# A minibinder for a Bacillus zinc-finger protein

The starting design was a 63-residue minibinder lying across a largely helical surface of a zinc-finger-containing protein from the Bacillus cereus group. All structures and binding effects here were computed, and none was measured.

Target sequence: MSKIEIPEVCPYCGNGVVFTSAEELYRQKKYANIKIYLCRNCTASVGVHKGTNRPLGVMATKEMKVLKRACHDLFDVTWKSGILHRNTAYGRLSDLLGIPRAECHIGYFKTDMLLKTLEILANPDWYKKSA

Starting binder: QNFFDEVEVDFKGKKMTGLEFLAYIILKKNPEKMAKRIKEAAEKLGYDWGKVLYEEVIKKLKQ

The binder's F3, F4, V7, V9, F21 and L22 covered the target helix from K62 to A70. Further along, binder Y47 and W49 met target D73, with W49 donating a hydrogen bond. The binder's helix 2 leaned on target L74, V77 and the stretch from L118 to P124, while binder K29 formed a salt bridge with target E119.

Each mutant was made from the reference, the best design up to that point, and compared with it. Substitutions always refer to the binder.

## Helix 2, the strand and the loops

After M34→K + R37→K, predicted affinity was about the same. These helix 2 residues gave up their contacts with target L118, N123 and P124, and the salt bridge to target E119 disappeared. Binder I38 and A41 picked up target L118 and A122, perhaps compensating. The starting design remained the reference.

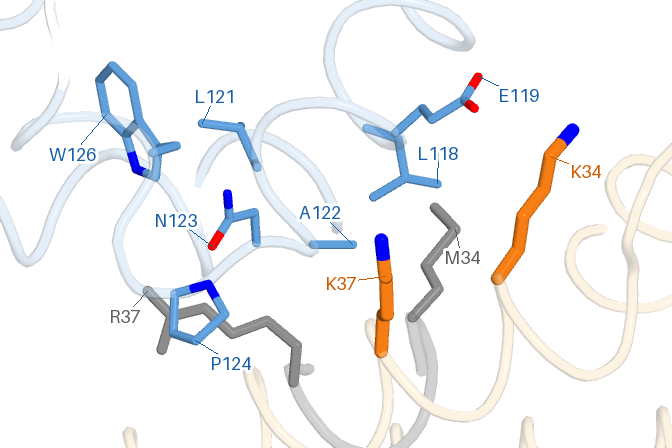
M34→K and R37→K near target L118, E119 and A122, with old side chains in gray, new ones in orange and target residues in blue. Throughout, dashed lines are the polar contacts of just the one model drawn; the text counts only contacts that most of the models share.

Predicted affinity after V9→L + K29→Y stood above that of the reference. On the strand, L9 kept valine's contacts with target K62 and E63, and binder E8 gained a backbone hydrogen bond to K62. Y29 only grazed target L115, giving up the salt bridge. A better-seated strand may have outweighed that loss. Both substitutions were carried forward.

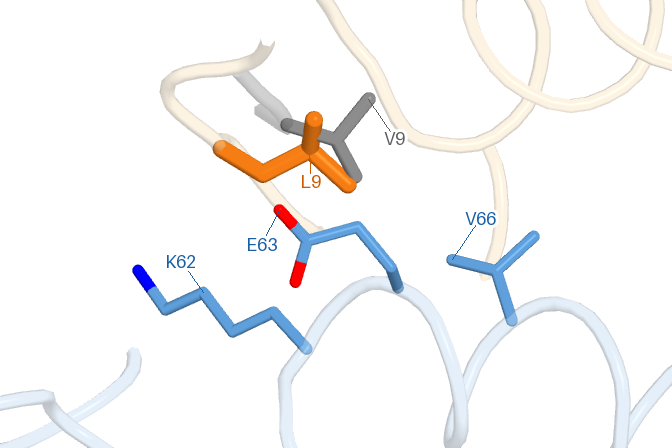
V9→L beside target K62, E63 and V66.

As for E6→H + F11→N + Y29→W, the binder was predicted to bind much worse, and could not be placed reliably. Its loop residue E6 had touched target Q28, formed a salt bridge with K30 and hydrogen-bonded to Y31, while F11 had rested against target E63. Losing the negative charge was one plausible cause among these changes.

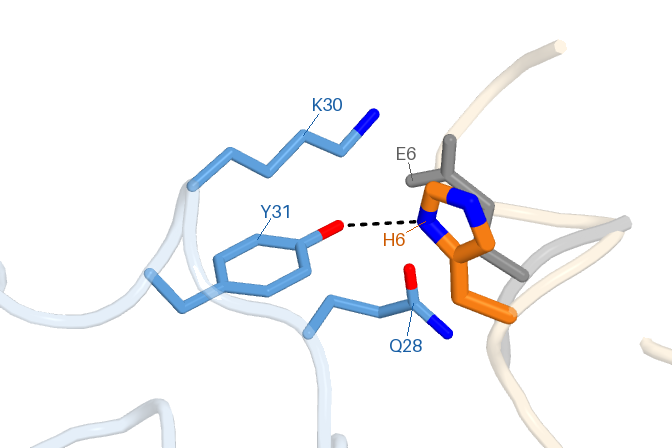
E6→H beside target Q28, K30 and Y31.

The N2→S + L45→Y mutant showed essentially unchanged predicted binding and was not kept. Position 2 had no lasting contact in either form. On helix 2, L45 had touched target D73, L74 and V77, whereas tyrosine kept only V77, suggesting some latitude here.

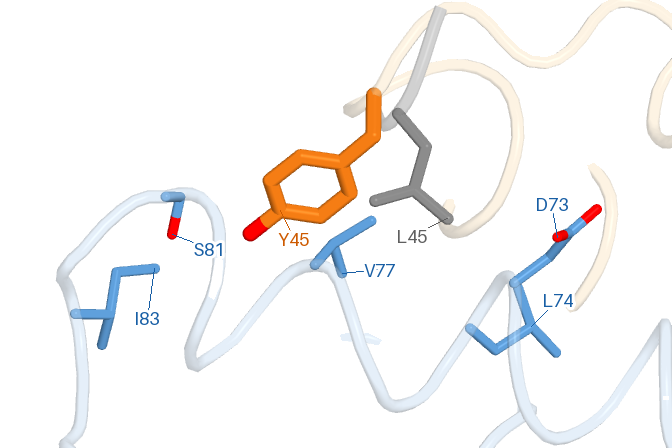
L45→Y near target D73, L74 and V77.

After L9→Q + A41→L, predicted affinity was far lower, with no dependable binding position. Glutamine put a polar group where leucine had lain against target K62 and E63, whose side chains have nonpolar stems. On helix 2, leucine added bulk where A41 had skimmed target L74. Either could have unseated the binder.

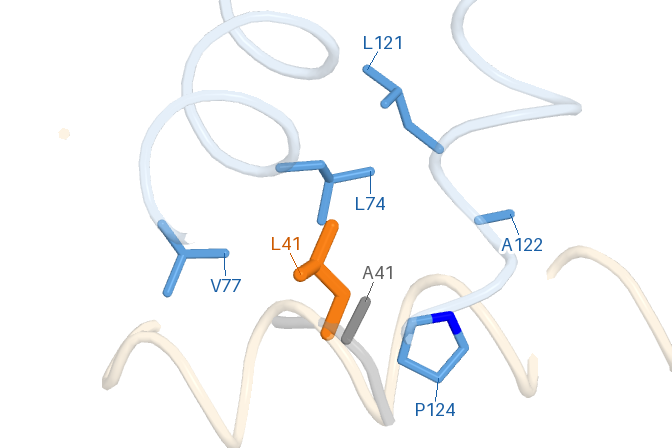
A41→L, overlaid on the earlier design's pose, near target L74, V77 and A122.

## Helix positions away from the target

Computed affinity after L19→I + K33→L + V52→E exceeded that of the reference. These positions, one in each helix, had no sustained contact with the target before or after, and binder F11 lost touch with target E63. The contacts did not explain the gain, but all three substitutions joined the reference.

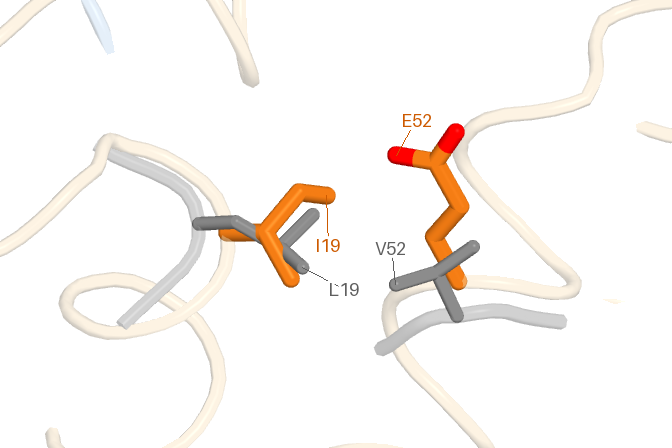
L19→I and V52→E, with no target residue close enough to draw.

With A23→K + K39→Y, the binder ended up binding much worse in the prediction. Neither position, in helices 1 and 2 respectively, held a contact in either form. Yet binder F3 lost target K65 and binder I38 lost target L74, suggesting an indirect shift in the fit.

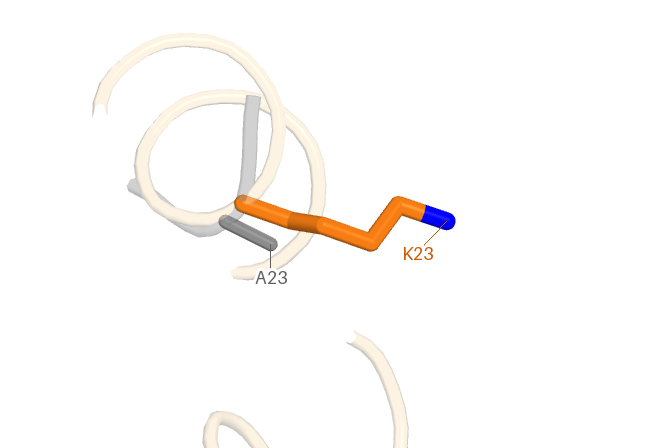
A23→K, with no target residue near enough to show.

## Along the target's K62 to V77 helix

The E6→Q + F21→Y + R37→L mutant showed far poorer predicted binding, and its placement was uncertain. Glutamine removed the charge that had paired with target K30. Tyrosine added a hydroxyl where F21, in helix 1, had met target E63, V66 and L67. R37 had lain against target A122 and P124. The three effects could not be separated.

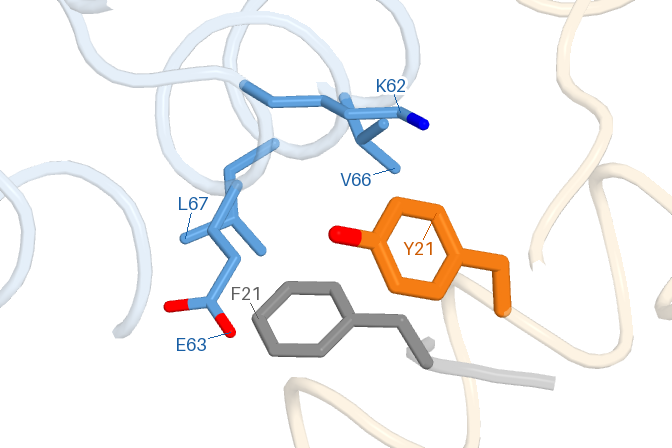
F21→Y among target K62, E63, V66 and L67.

After M34→L + A41→L, modelled affinity was much lower. Position 34 kept target A122 but lost L118, while L41 pressed against target L74, which alanine had only brushed. The branched leucine may have lacked methionine's reach, or the bulk at 41 may have displaced helix 2.

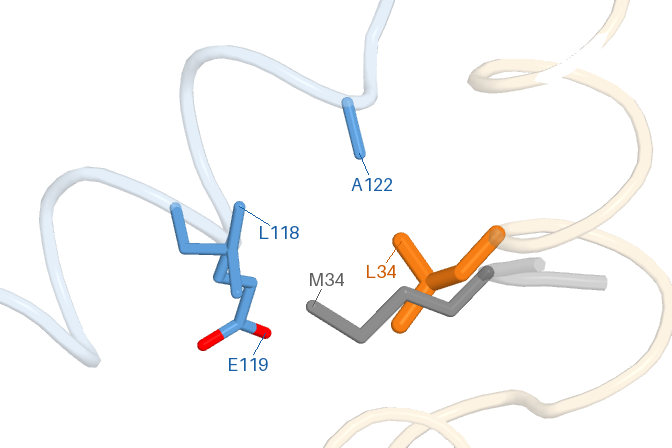
M34→L near target L118, E119 and A122.

Predicted affinity after L9→F + Y47→K stood far below that of the reference. F9 retained target K62 but lost E63, and binder V7 lost target V66. The loop residue Y47 had rested on target D73, but lysine made no lasting contact, despite its complementary charge.

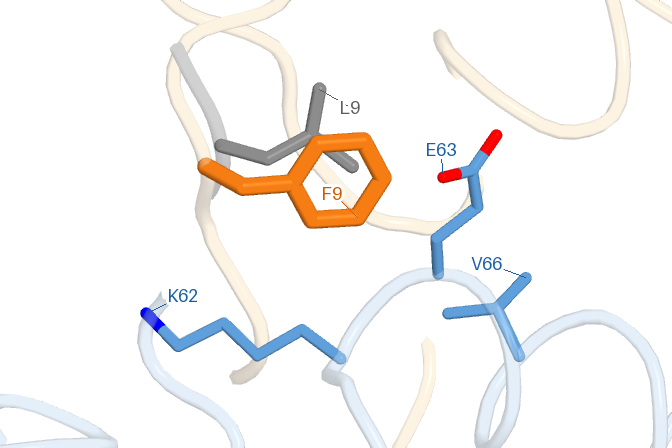
L9→F beside target K62, E63 and V66.

As for G18→K + A41→V, the binder was expected to bind much worse. Both larger side chains made closer contact, K18 in helix 1 with target V66, and V41 with target L74 and P124. Meanwhile binder E6 lost its salt bridge to target K30, and binder V7 lost V66. Filling these small spaces may have pried the N-terminal loop away.

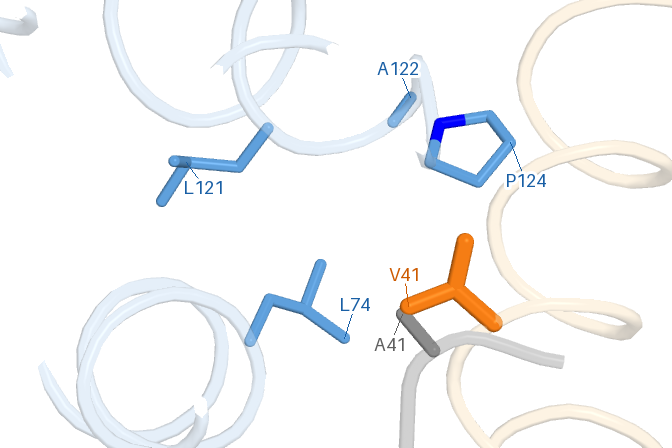
A41→V near target L74, A122 and P124.

The F3→K + I25→L + Y47→V mutant showed much poorer computed binding, with no trustworthy docked arrangement. F3 had spread over target Y26, K65, V66 and R69, so lysine brought a positive charge to an already basic patch. Valine removed the ring beside target D73, while I25 had only grazed target L115. Losing the two rings seemed the likelier cause.

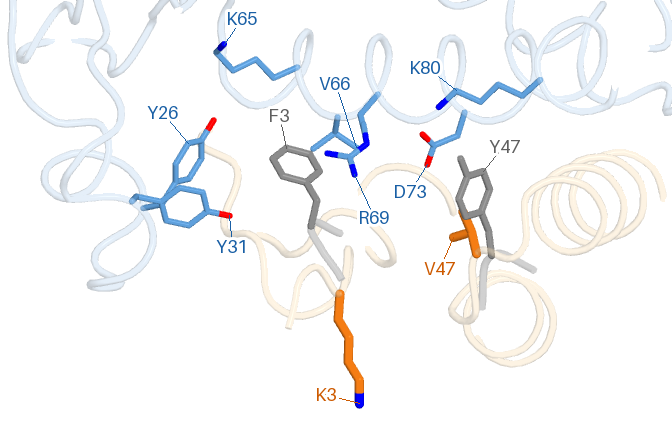
F3→K and Y47→V, overlaid on the earlier design's pose, near target Y26, K65, V66, R69 and D73.

After F21→Y + M34→L, predicted affinity was far lower. Y21 kept target E63 and V66 but lost L67, and neighboring binder L22 lost V66 and A70. L34 lost target L118 and only skimmed E119 and A122. Both substitutions had appeared in earlier large drops, though neither was tried alone.

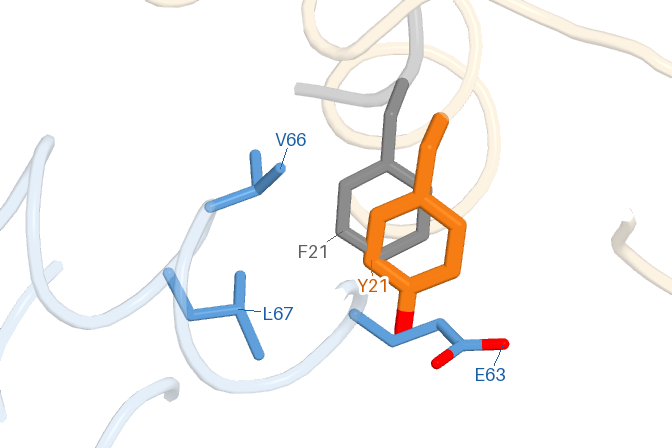
F21→Y against target E63, V66 and L67.

Modelled affinity after L22→G + Y47→F fell well below that of the reference, and no reliable complex emerged. Glycine removed the side chain covering target V66 and A70, and may also have loosened helix 1. Phenylalanine removed the hydroxyl from the ring beside target D73.

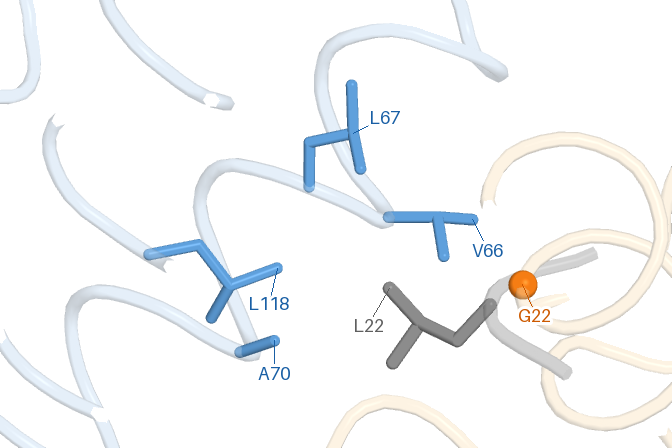
L22→G near target V66, L67, A70 and L118.

## The strand, helix 2 and the loop after it

With D10→E + K39→Y, the binder ended up with better predicted binding. Strand position 10 just brushed target E63 in both forms, and position 39 stayed out of steady contact, so the contacts offered no explanation. This mutant became the reference. Its tolerance of Y39 pointed to A23→K as the likelier cause of that earlier pair's drop.

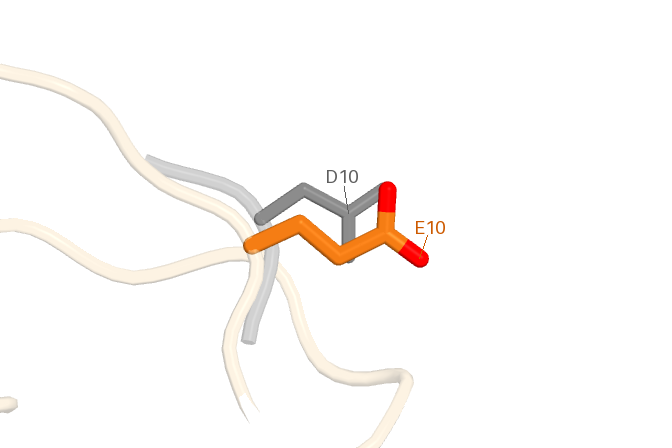
D10→E, with no target residue close enough to draw.

The I38→V + Y47→K mutant showed much poorer predicted binding. The smaller V38 still touched target L74 and A122, and this time K47 did reach target D73. Binder E6 lost its hydrogen bond to target Y31, but the contacts explained little of so large a drop.

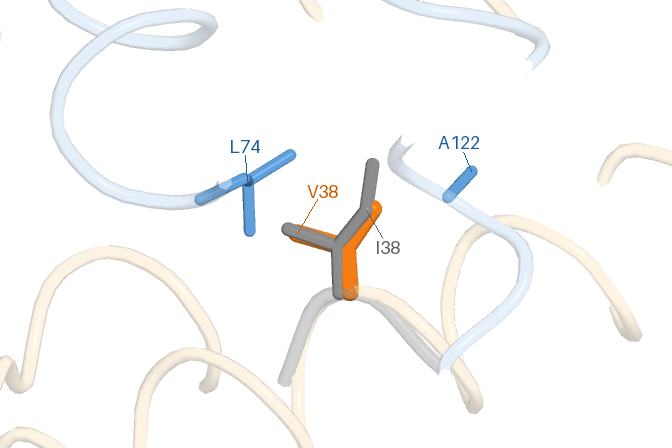
I38→V beside target L74 and A122.

After A23→K + Y47→F, computed affinity was far lower. K23 again made no lasting contact, while the ring at 47 moved from target D73 to L74. Binder V7, M34 and K44 lost target V66, L118 and V77, respectively, suggesting a shift across the interface.

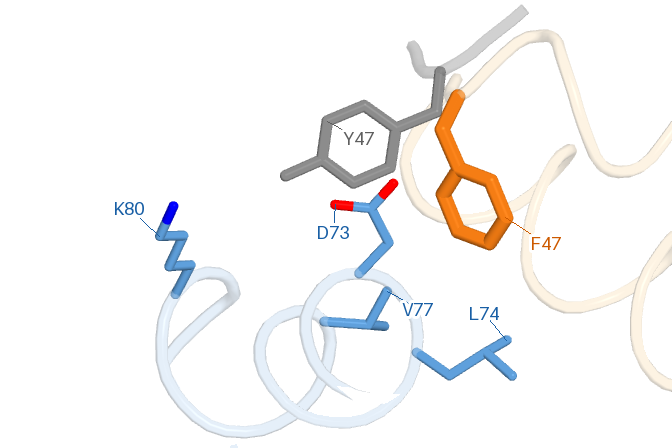
Y47→F near target D73, L74, V77 and K80.

Predicted affinity after L9→I + Y47→F stood far below that of the reference. I9 kept target K62 and E63 and added V66, and F47 stayed on target D73. However, binder V7, K44 and L45 lost target Y26, V77 and K80, respectively. Isoleucine's different branching or the missing hydroxyl may have changed how the binder sat.

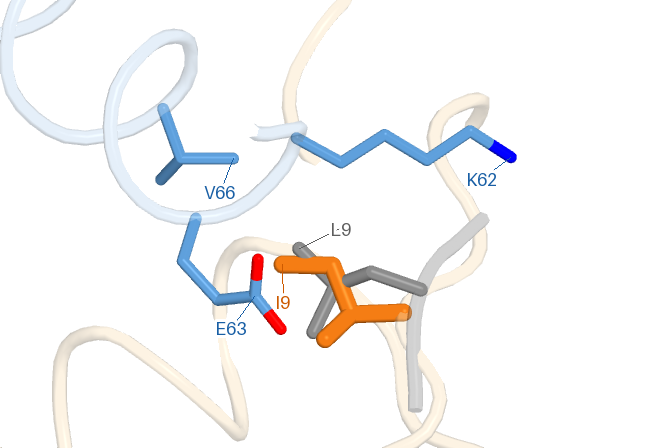
L9→I beside target K62, E63 and V66.

## What the target wants

The best design carried V9→L + D10→E + L19→I + K29→Y + K33→L + K39→Y + V52→E. It was predicted to bind far better than the start, with a confidently modelled interface.

Final binder: QNFFDEVELEFKGKKMTGIEFLAYIILKYNPELMAKRIYEAAEKLGYDWGKELYEEVIKKLKQ

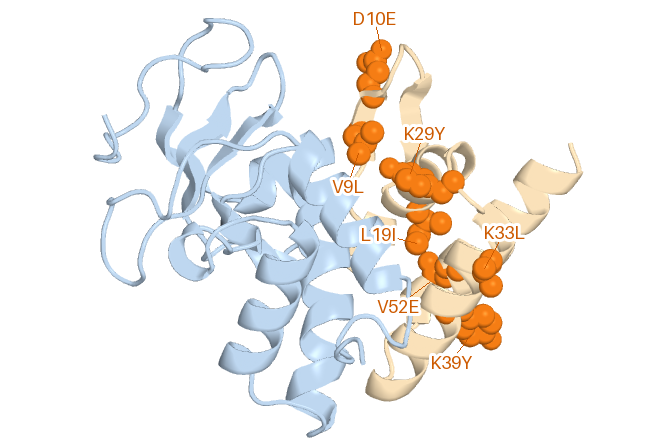
The final complex, with the target in pale blue, the binder in pale orange and side chains that differ from the start as orange spheres.

The predictions favored a mostly nonpolar cover for the target helix: binder F3 and F4 over V66 and R69, V7 and L9 at K62, F21 at L67, L22 at A70, and Y47 and W49 at D73. On helix 2, M34 and I38 covered target L118, A122 and L74, though lysine was tolerated at 34 alongside R37→K. Polar anchors came from binder E6 to target K30 and Y31, the E8 backbone to K62, and W49 to D73. The salt bridge to target E119 was dispensable.

Because substitutions always came in groups, the advice on single positions is an inference. The predictions favored keeping glutamate at binder position 6, leucine at 9, phenylalanine at 21, tyrosine at 47 and small residues at 18, 23 and 41. They argued against leucine at 34, against stripping the nonpolar side chains from 3 or 22, and against adding bulk simply to make another contact.